Q: The target is an Rrf2 family transcriptional regulator from Bacillota: MEITRKTEYAVSALVELAIHPNEHISSKIIASRQEIPTNFLPQIMALLSAEGWVVGVRGPGGGVRLAVEPENITVYDVIELIEGPIAISKCLGTEISCQREGGCPMQPVWLEAQKEFTKVLQRTTIADLVRNTP

The starting binder is a nanobody, numbered sequentially along its chain: QVQLVESGGRLVQTGGSLRLSCAASGDTFSRYYMGWFRQAPGKEREFVAAIGRWRSVTYYADSVAGRFTISRDNAKNTVALQMNSLKPEDTAIYYCAAGLDPFDYHAYDYWGQGTQVTVSS

Structure prediction before any mutation:
Amino acid sequence: MEITRKTEYAVSALVELAIHPNEHISSKIIASRQEIPTNFLPQIMALLSAEGWVVGVRGPGGGVRLAVEPENITVYDVIELIEGPIAISKCLGTEISCQREGGCPMQPVWLEAQKEFTKVLQRTTIADLVRNTP
Amino acid sequence: QVQLVESGGRLVQTGGSLRLSCAASGDTFSRYYMGWFRQAPGKEREFVAAIGRWRSVTYYADSVAGRFTISRDNAKNTVALQMNSLKPEDTAIYYCAAGLDPFDYHAYDYWGQGTQVTVSS
């Protein structure tokens, strides 16, 4: 698993919206404030909207806002939405690489390691990241 | 503590459609990945589909991809499996499950009692 810049931009966009929870903010302003390249933002916003995390309003005073509380979106949720399934070893993502006679001896170790790795991501919310913003 | 109750299993003809439902009670439903597994006579329980905590992250077994659709309604605490183009090979007891990881069968801690689906030739 590798976390890409697309994931970082998605988190940054969500943090920007969480700072202004009762305002509609244009995608242009989000991109400007968070330094998100304009070619990434439409893709990111489409994914966030499909998940039900953001909603758009057309017309004057329109833009995008969070549709859910920032305390309910975890960093794990964003990574999974953008990157797909989280697996720190190929043994956890597919059984082909770990199809050994008698099973893979490292698989229980990878499962435990992944659980510990994902705990931090699963308990860290967009709201927590807002509180950490200088 | 999550309790899961499946419903909607019945006899259908090949090529038919069926919608299974799973009602959850107890602990907070929106914390969990929800999955469907099935067990045919004489076979081990196998993965069918899973859906993330929200609504758009879904996973399907290759054997059902394009024919089955999993969905969830966090307001009603339900998960559904829409099964289309049913084949005799889809005959099984279907189980609803809840867990914290969609990939690991052992990460599904809560299971329903199952509902029988029978697809006649």

A: All structures and binding outcomes here are computational predictions, and none comes from an assay.

Q: Would the binder bind better or worse after W54Q?

A: Far worse, by prediction. In the binder's CDR2 loop, W54 rests against target E51, W53, V68, N72, I73 and D77, and hydrogen-bonds to D77. The mutant has no reliable pose, but glutamine probably cannot cover that partly hydrophobic patch as tryptophan does.

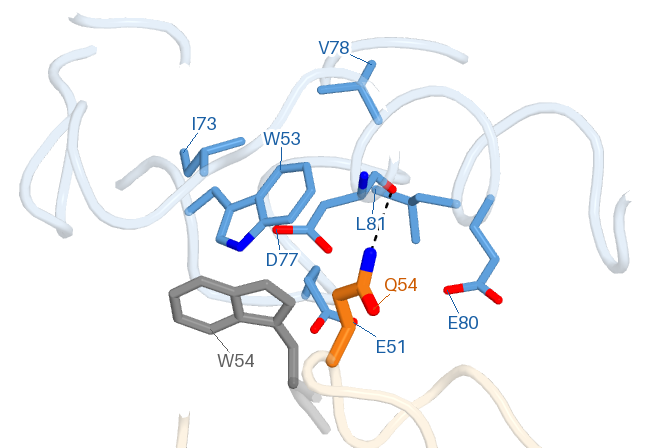
W54Q near target E51, W53 and D77, with the old side chain gray, the new one orange and target residues blue. In every panel, a dashed line is a polar contact in that particular model; the text goes by what most predictions agree on, which may be fewer bonds.

Q: Any binding benefit from R55Q with V57I?

A: None, the pair is a predicted liability. Binder R55 hydrogen-bonds to the backbone of target A50 and touches E51, while V57 lies against target E80 and L81. The mutant's placement is uncertain, and either swap could be responsible.

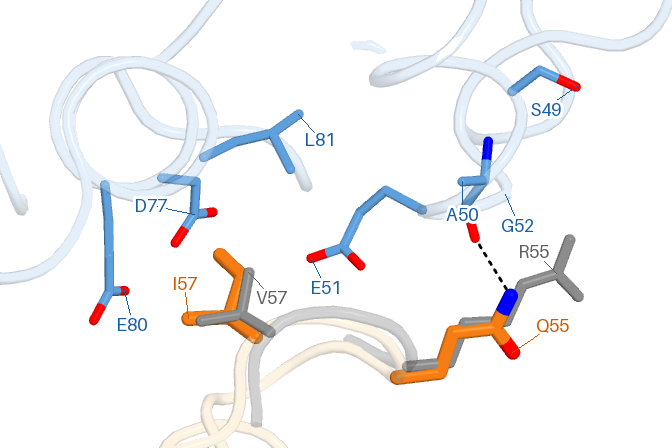
R55Q and V57I near target A50, E51, E80 and L81.

Q: Claim: the mutant with S56L and F103L binds better than the running best. Agree or disagree?

A: Agree, it is predicted to bind better, and becomes the running best. L56 gives up serine's side-chain hydrogen bond to target E51, keeps the backbone one, and nestles against target A50, E51 and L81. L103 touches target P85, as phenylalanine does. The added hydrophobic packing may outweigh two other losses, W54's contact with target I73 and R55's bond to target A50, though neither swap is tested alone.

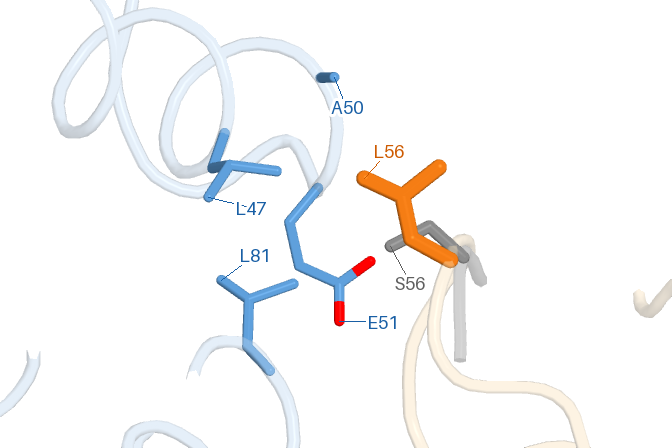
S56L near target L47, A50, E51 and L81.

Q: How does W54N with V57T rate for binding?

A: Very harmful, most likely. No dependable pose emerges. Asparagine lacks tryptophan's broad ring, and threonine puts a hydroxyl into valine's contact with target E80 and L81, so both may weaken nonpolar packing.

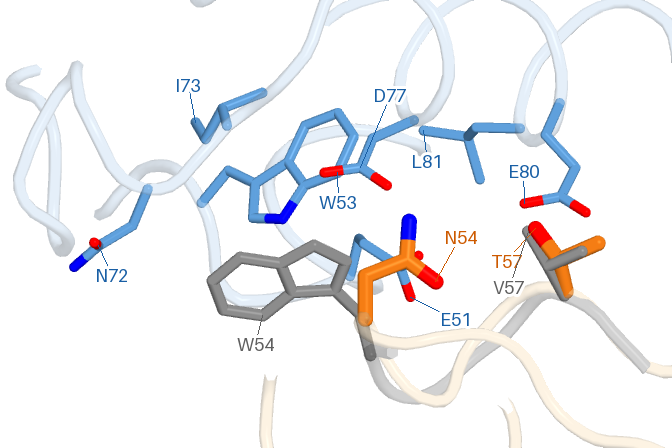
W54N and V57T, overlaid on the earlier pose, near target W53, D77, E80 and L81.

Q: Is binding lower or higher after R55P with L56N?

A: Much lower in the prediction, with no clear placement. Binder R55 and L56 both hydrogen-bond to target E51 through their backbones. Proline lacks an amide hydrogen and could distort this stretch, while asparagine would sacrifice leucine's hydrophobic surface.

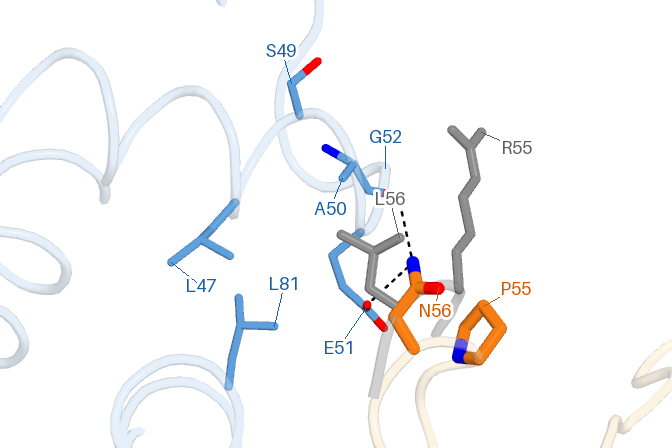
R55P and L56N near target A50, E51 and L81.

Q: Relative to the running best, would W54F with V57I be expected to raise or lower binding?

A: Lower it, most likely. F54 still meets target E51, W53 and D77, but loses V68, N72 and the hydrogen bond to D77. I57 keeps valine's partners, while binder L56 loses target L81. The smaller ring may be at fault, or the larger isoleucine may displace its neighbor.

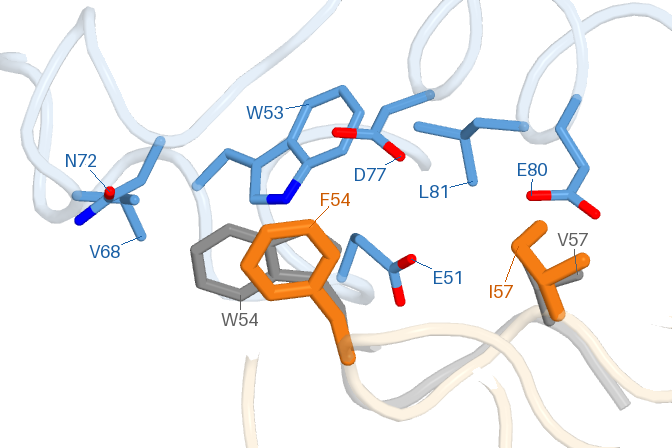
W54F and V57I near target W53, V68, D77 and L81.

Q: Would the binder bind better or worse after V57H?

A: Far worse, as modelled. Its new contacts are uncertain, but a polar ring plausibly fits poorly where compact valine meets target E80 and L81.

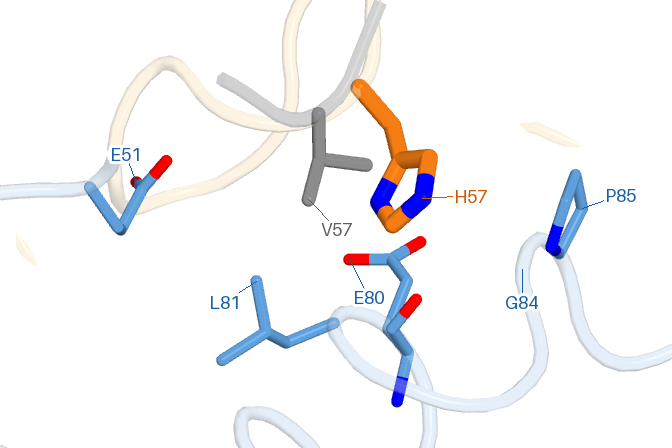
V57H near target E80, L81 and P85.

Q: Any binding benefit from L56Y?

A: None, it is a severe predicted liability and yields no settled pose. Tyrosine may be too bulky for leucine's place among target A50, E51 and L81.

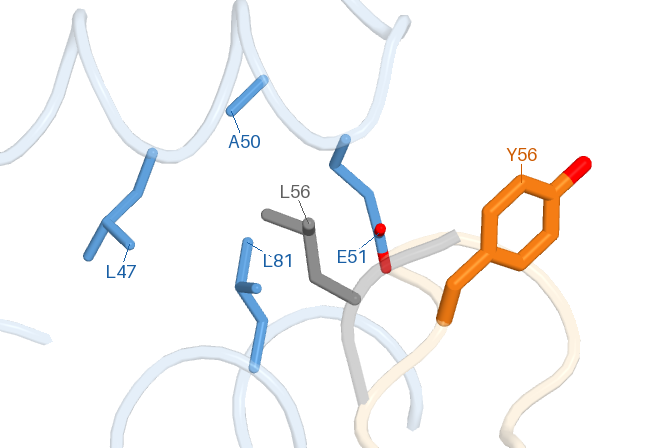
L56Y, overlaid on the earlier pose, near target A50, E51 and L81.

Q: Claim: R55Q with V57I, now in the design carrying L56 and L103, beats the running best. Agree or disagree?

A: Disagree; it is predicted to bind worse. Q55 keeps arginine's contacts with target E51 and adds a hydrogen bond to A50's backbone, and I57 still touches target E80 and L81. However, binder L56 again loses target L81. That also happens when V57I accompanies W54F, hinting that isoleucine crowds it.

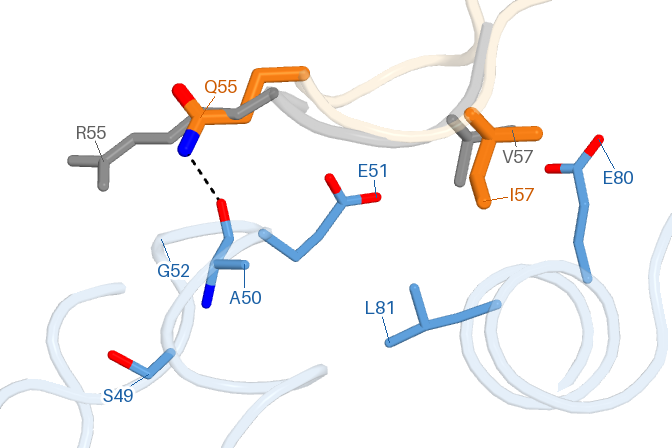
R55Q and V57I beside target A50, E51, E80 and L81.

Q: Rate W54N with P102R for its effect on binding.

A: Very harmful, most likely, and the mutant cannot be placed reliably. Binder P102 only grazes target E80. Arginine might pair with that acid, but any such gain is presumably swamped by losing tryptophan's packing.

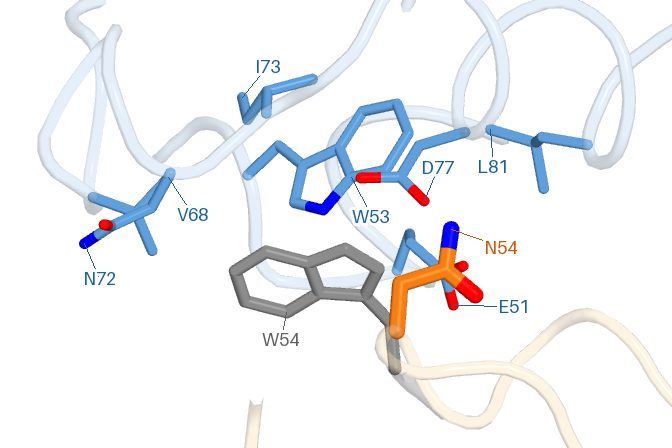
W54N, overlaid on the earlier pose, near target W53, V68 and D77.

Q: Is binding lower or higher after L56F?

A: Much lower, as computed, with no trustworthy pose. Phenylalanine lacks tyrosine's hydroxyl yet also fares badly, suggesting that the ring itself fits poorly against target A50, E51 and L81.

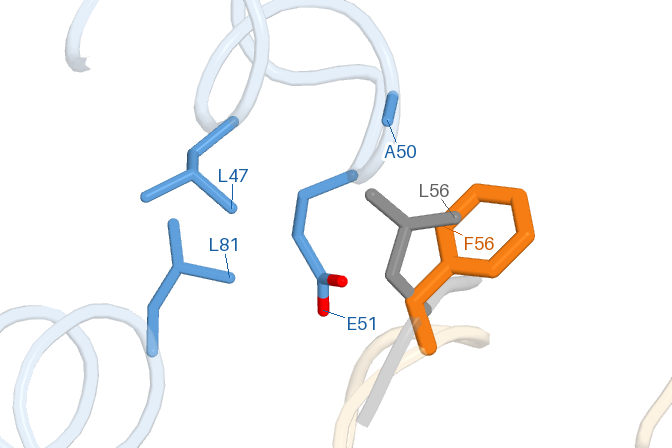
L56F near target A50, E51 and L81.

Q: Would L56E with L103I be expected to raise or lower binding against the running best?

A: Lower it sharply, most likely. The new contacts are unresolved, but glutamate would replace leucine's hydrophobic packing with a negative charge beside target E51. L103I, at the contact with target P85, looks milder, though its share is unknown.

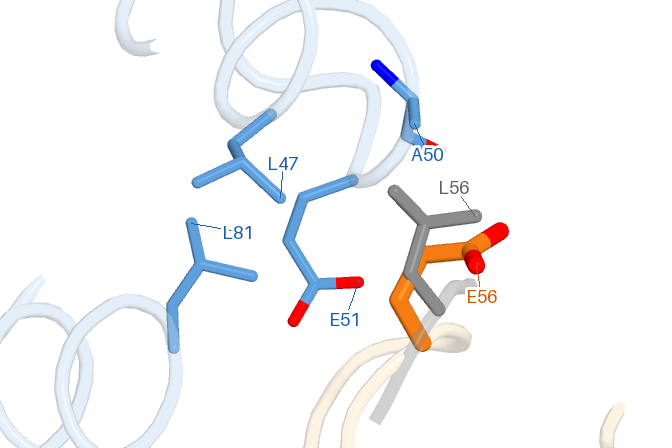
L56E near target A50, E51 and L81.

Q: Would the binder bind better or worse after S30I?

A: Better, by prediction, so I30 joins L56 and L103 in the running best. Neither serine nor isoleucine at this CDR1 position touches the target consistently, so the contacts do not explain the gain.

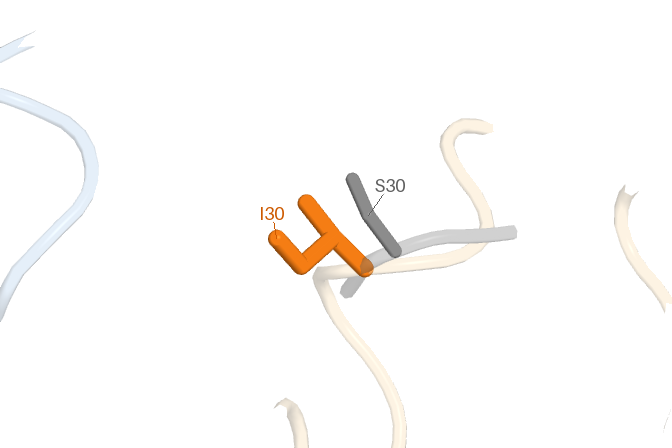
S30I, with no target residue near enough to draw.

Q: Any binding benefit from L56H?

A: None, it is a major predicted liability, without a convincing pose. Histidine is both ring-shaped and polar, probably a poor substitute for leucine against target A50, E51 and L81.

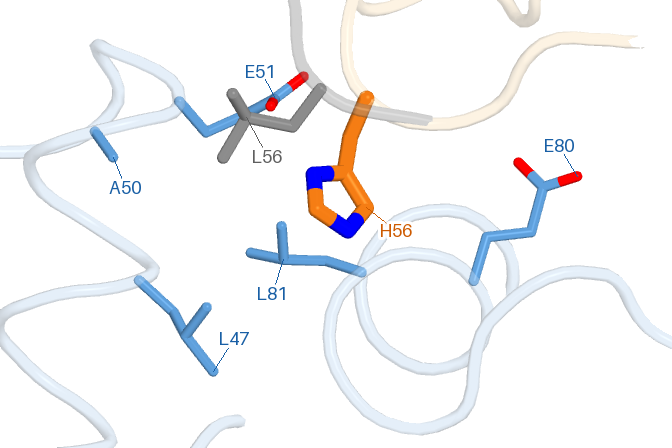
L56H near target A50, E51 and L81.

Q: Claim: the mutant with Y33R and D104F binds better than the running best. Agree or disagree?

A: Agree, predicted binding improves, and both swaps are carried forward. In CDR1, Y33's packing and hydrogen bond with target E80 give way to R33 lying against target Y76. In CDR3, D104's contacts with target L111 and K115, including a salt bridge, give way to F104 against target G93. Binder P102 also gains target Y76 and Q122, and binder Y105 gains target T94. CDR3 may sit more snugly, but neither swap can take sole credit.

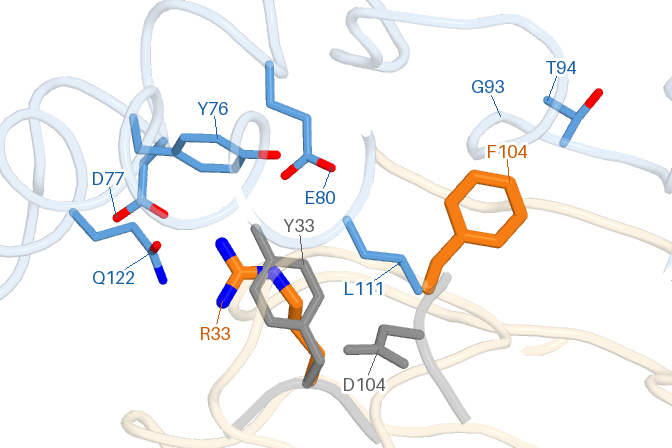
Y33R and D104F near target Y76, E80, G93 and L111.

Q: Rate L56M with L103I for its effect on binding.

A: Neutral, most likely, so the running best stands. M56 keeps target A50 and E51 but loses L81, and binder R55 regains its bond to target A50. L103, which now touches target Q114, becomes an isoleucine touching target L111. Similar nonpolar side chains seem tolerated, which points toward glutamate as the problem in the earlier L56E pair.

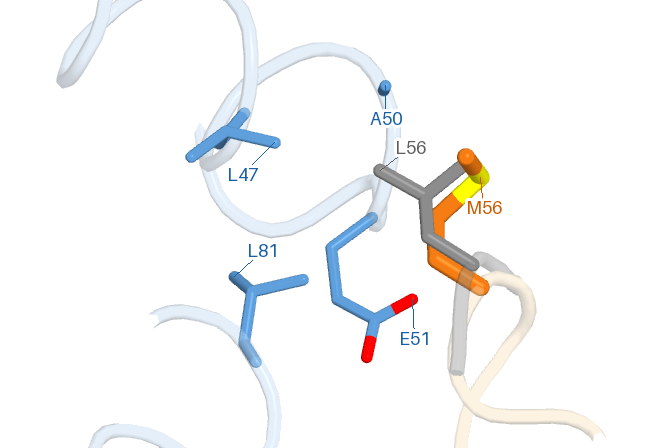
L56M near target A50, E51 and L81.

Q: Is binding lower or higher after R55F with D101Y?

A: Much lower, as modelled. F55 keeps the backbone bond to target E51 but loses arginine's packing there. Y101 touches target K115 and Q122 but forfeits aspartate's salt bridge to K115, and binder Y105 loses target E95. These losses apparently outweigh a new salt bridge from binder R33 to target D77 and added packing at target D77 and L92. Either swap could be to blame.

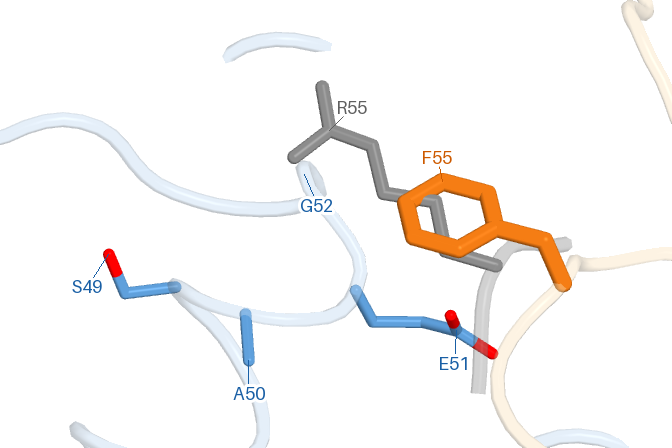
R55F near target S49, A50, E51 and G52.

Q: Which design comes out best overall?

A: The one carrying S30I, Y33R, S56L, F103L and D104F. It is predicted to bind far better than the start, with moderate confidence in its interface: QVQLVESGGRLVQTGGSLRLSCAASGDTFIRYRMGWFRQAPGKEREFVAAIGRWRLVTYYADSVAGRFTISRDNAKNTVALQMNSLKPEDTAIYYCAAGLDPLFYHAYDYWGQGTQVTVSS

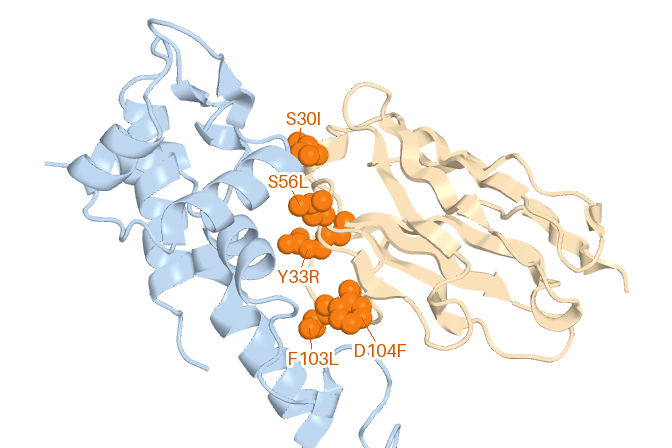
The final complex, with the target pale blue, the binder pale orange and side chains that differ from the start as orange spheres.

Q: What does this target want from a binder?

A: The predictions favor a closely fitted CDR2. That means tryptophan at 54 to span the patch around target W53 and bond to D77, a nonaromatic hydrophobic residue at 56 (leucine, or perhaps methionine), and compact valine at 57. Arginine at 55 is worth keeping, although it is only swapped in pairs. Binder R53 and Y59 make polar contacts with target D77 and E80, respectively, but are never varied.

Elsewhere, the predictions favor I30, R33 together with F104, leucine or isoleucine at 103, and probably D101 opposite target K115. They disfavor smaller residues at 54, rings at 56 and histidine at 57, and probably also asparagine or glutamate at 56 and isoleucine at 57.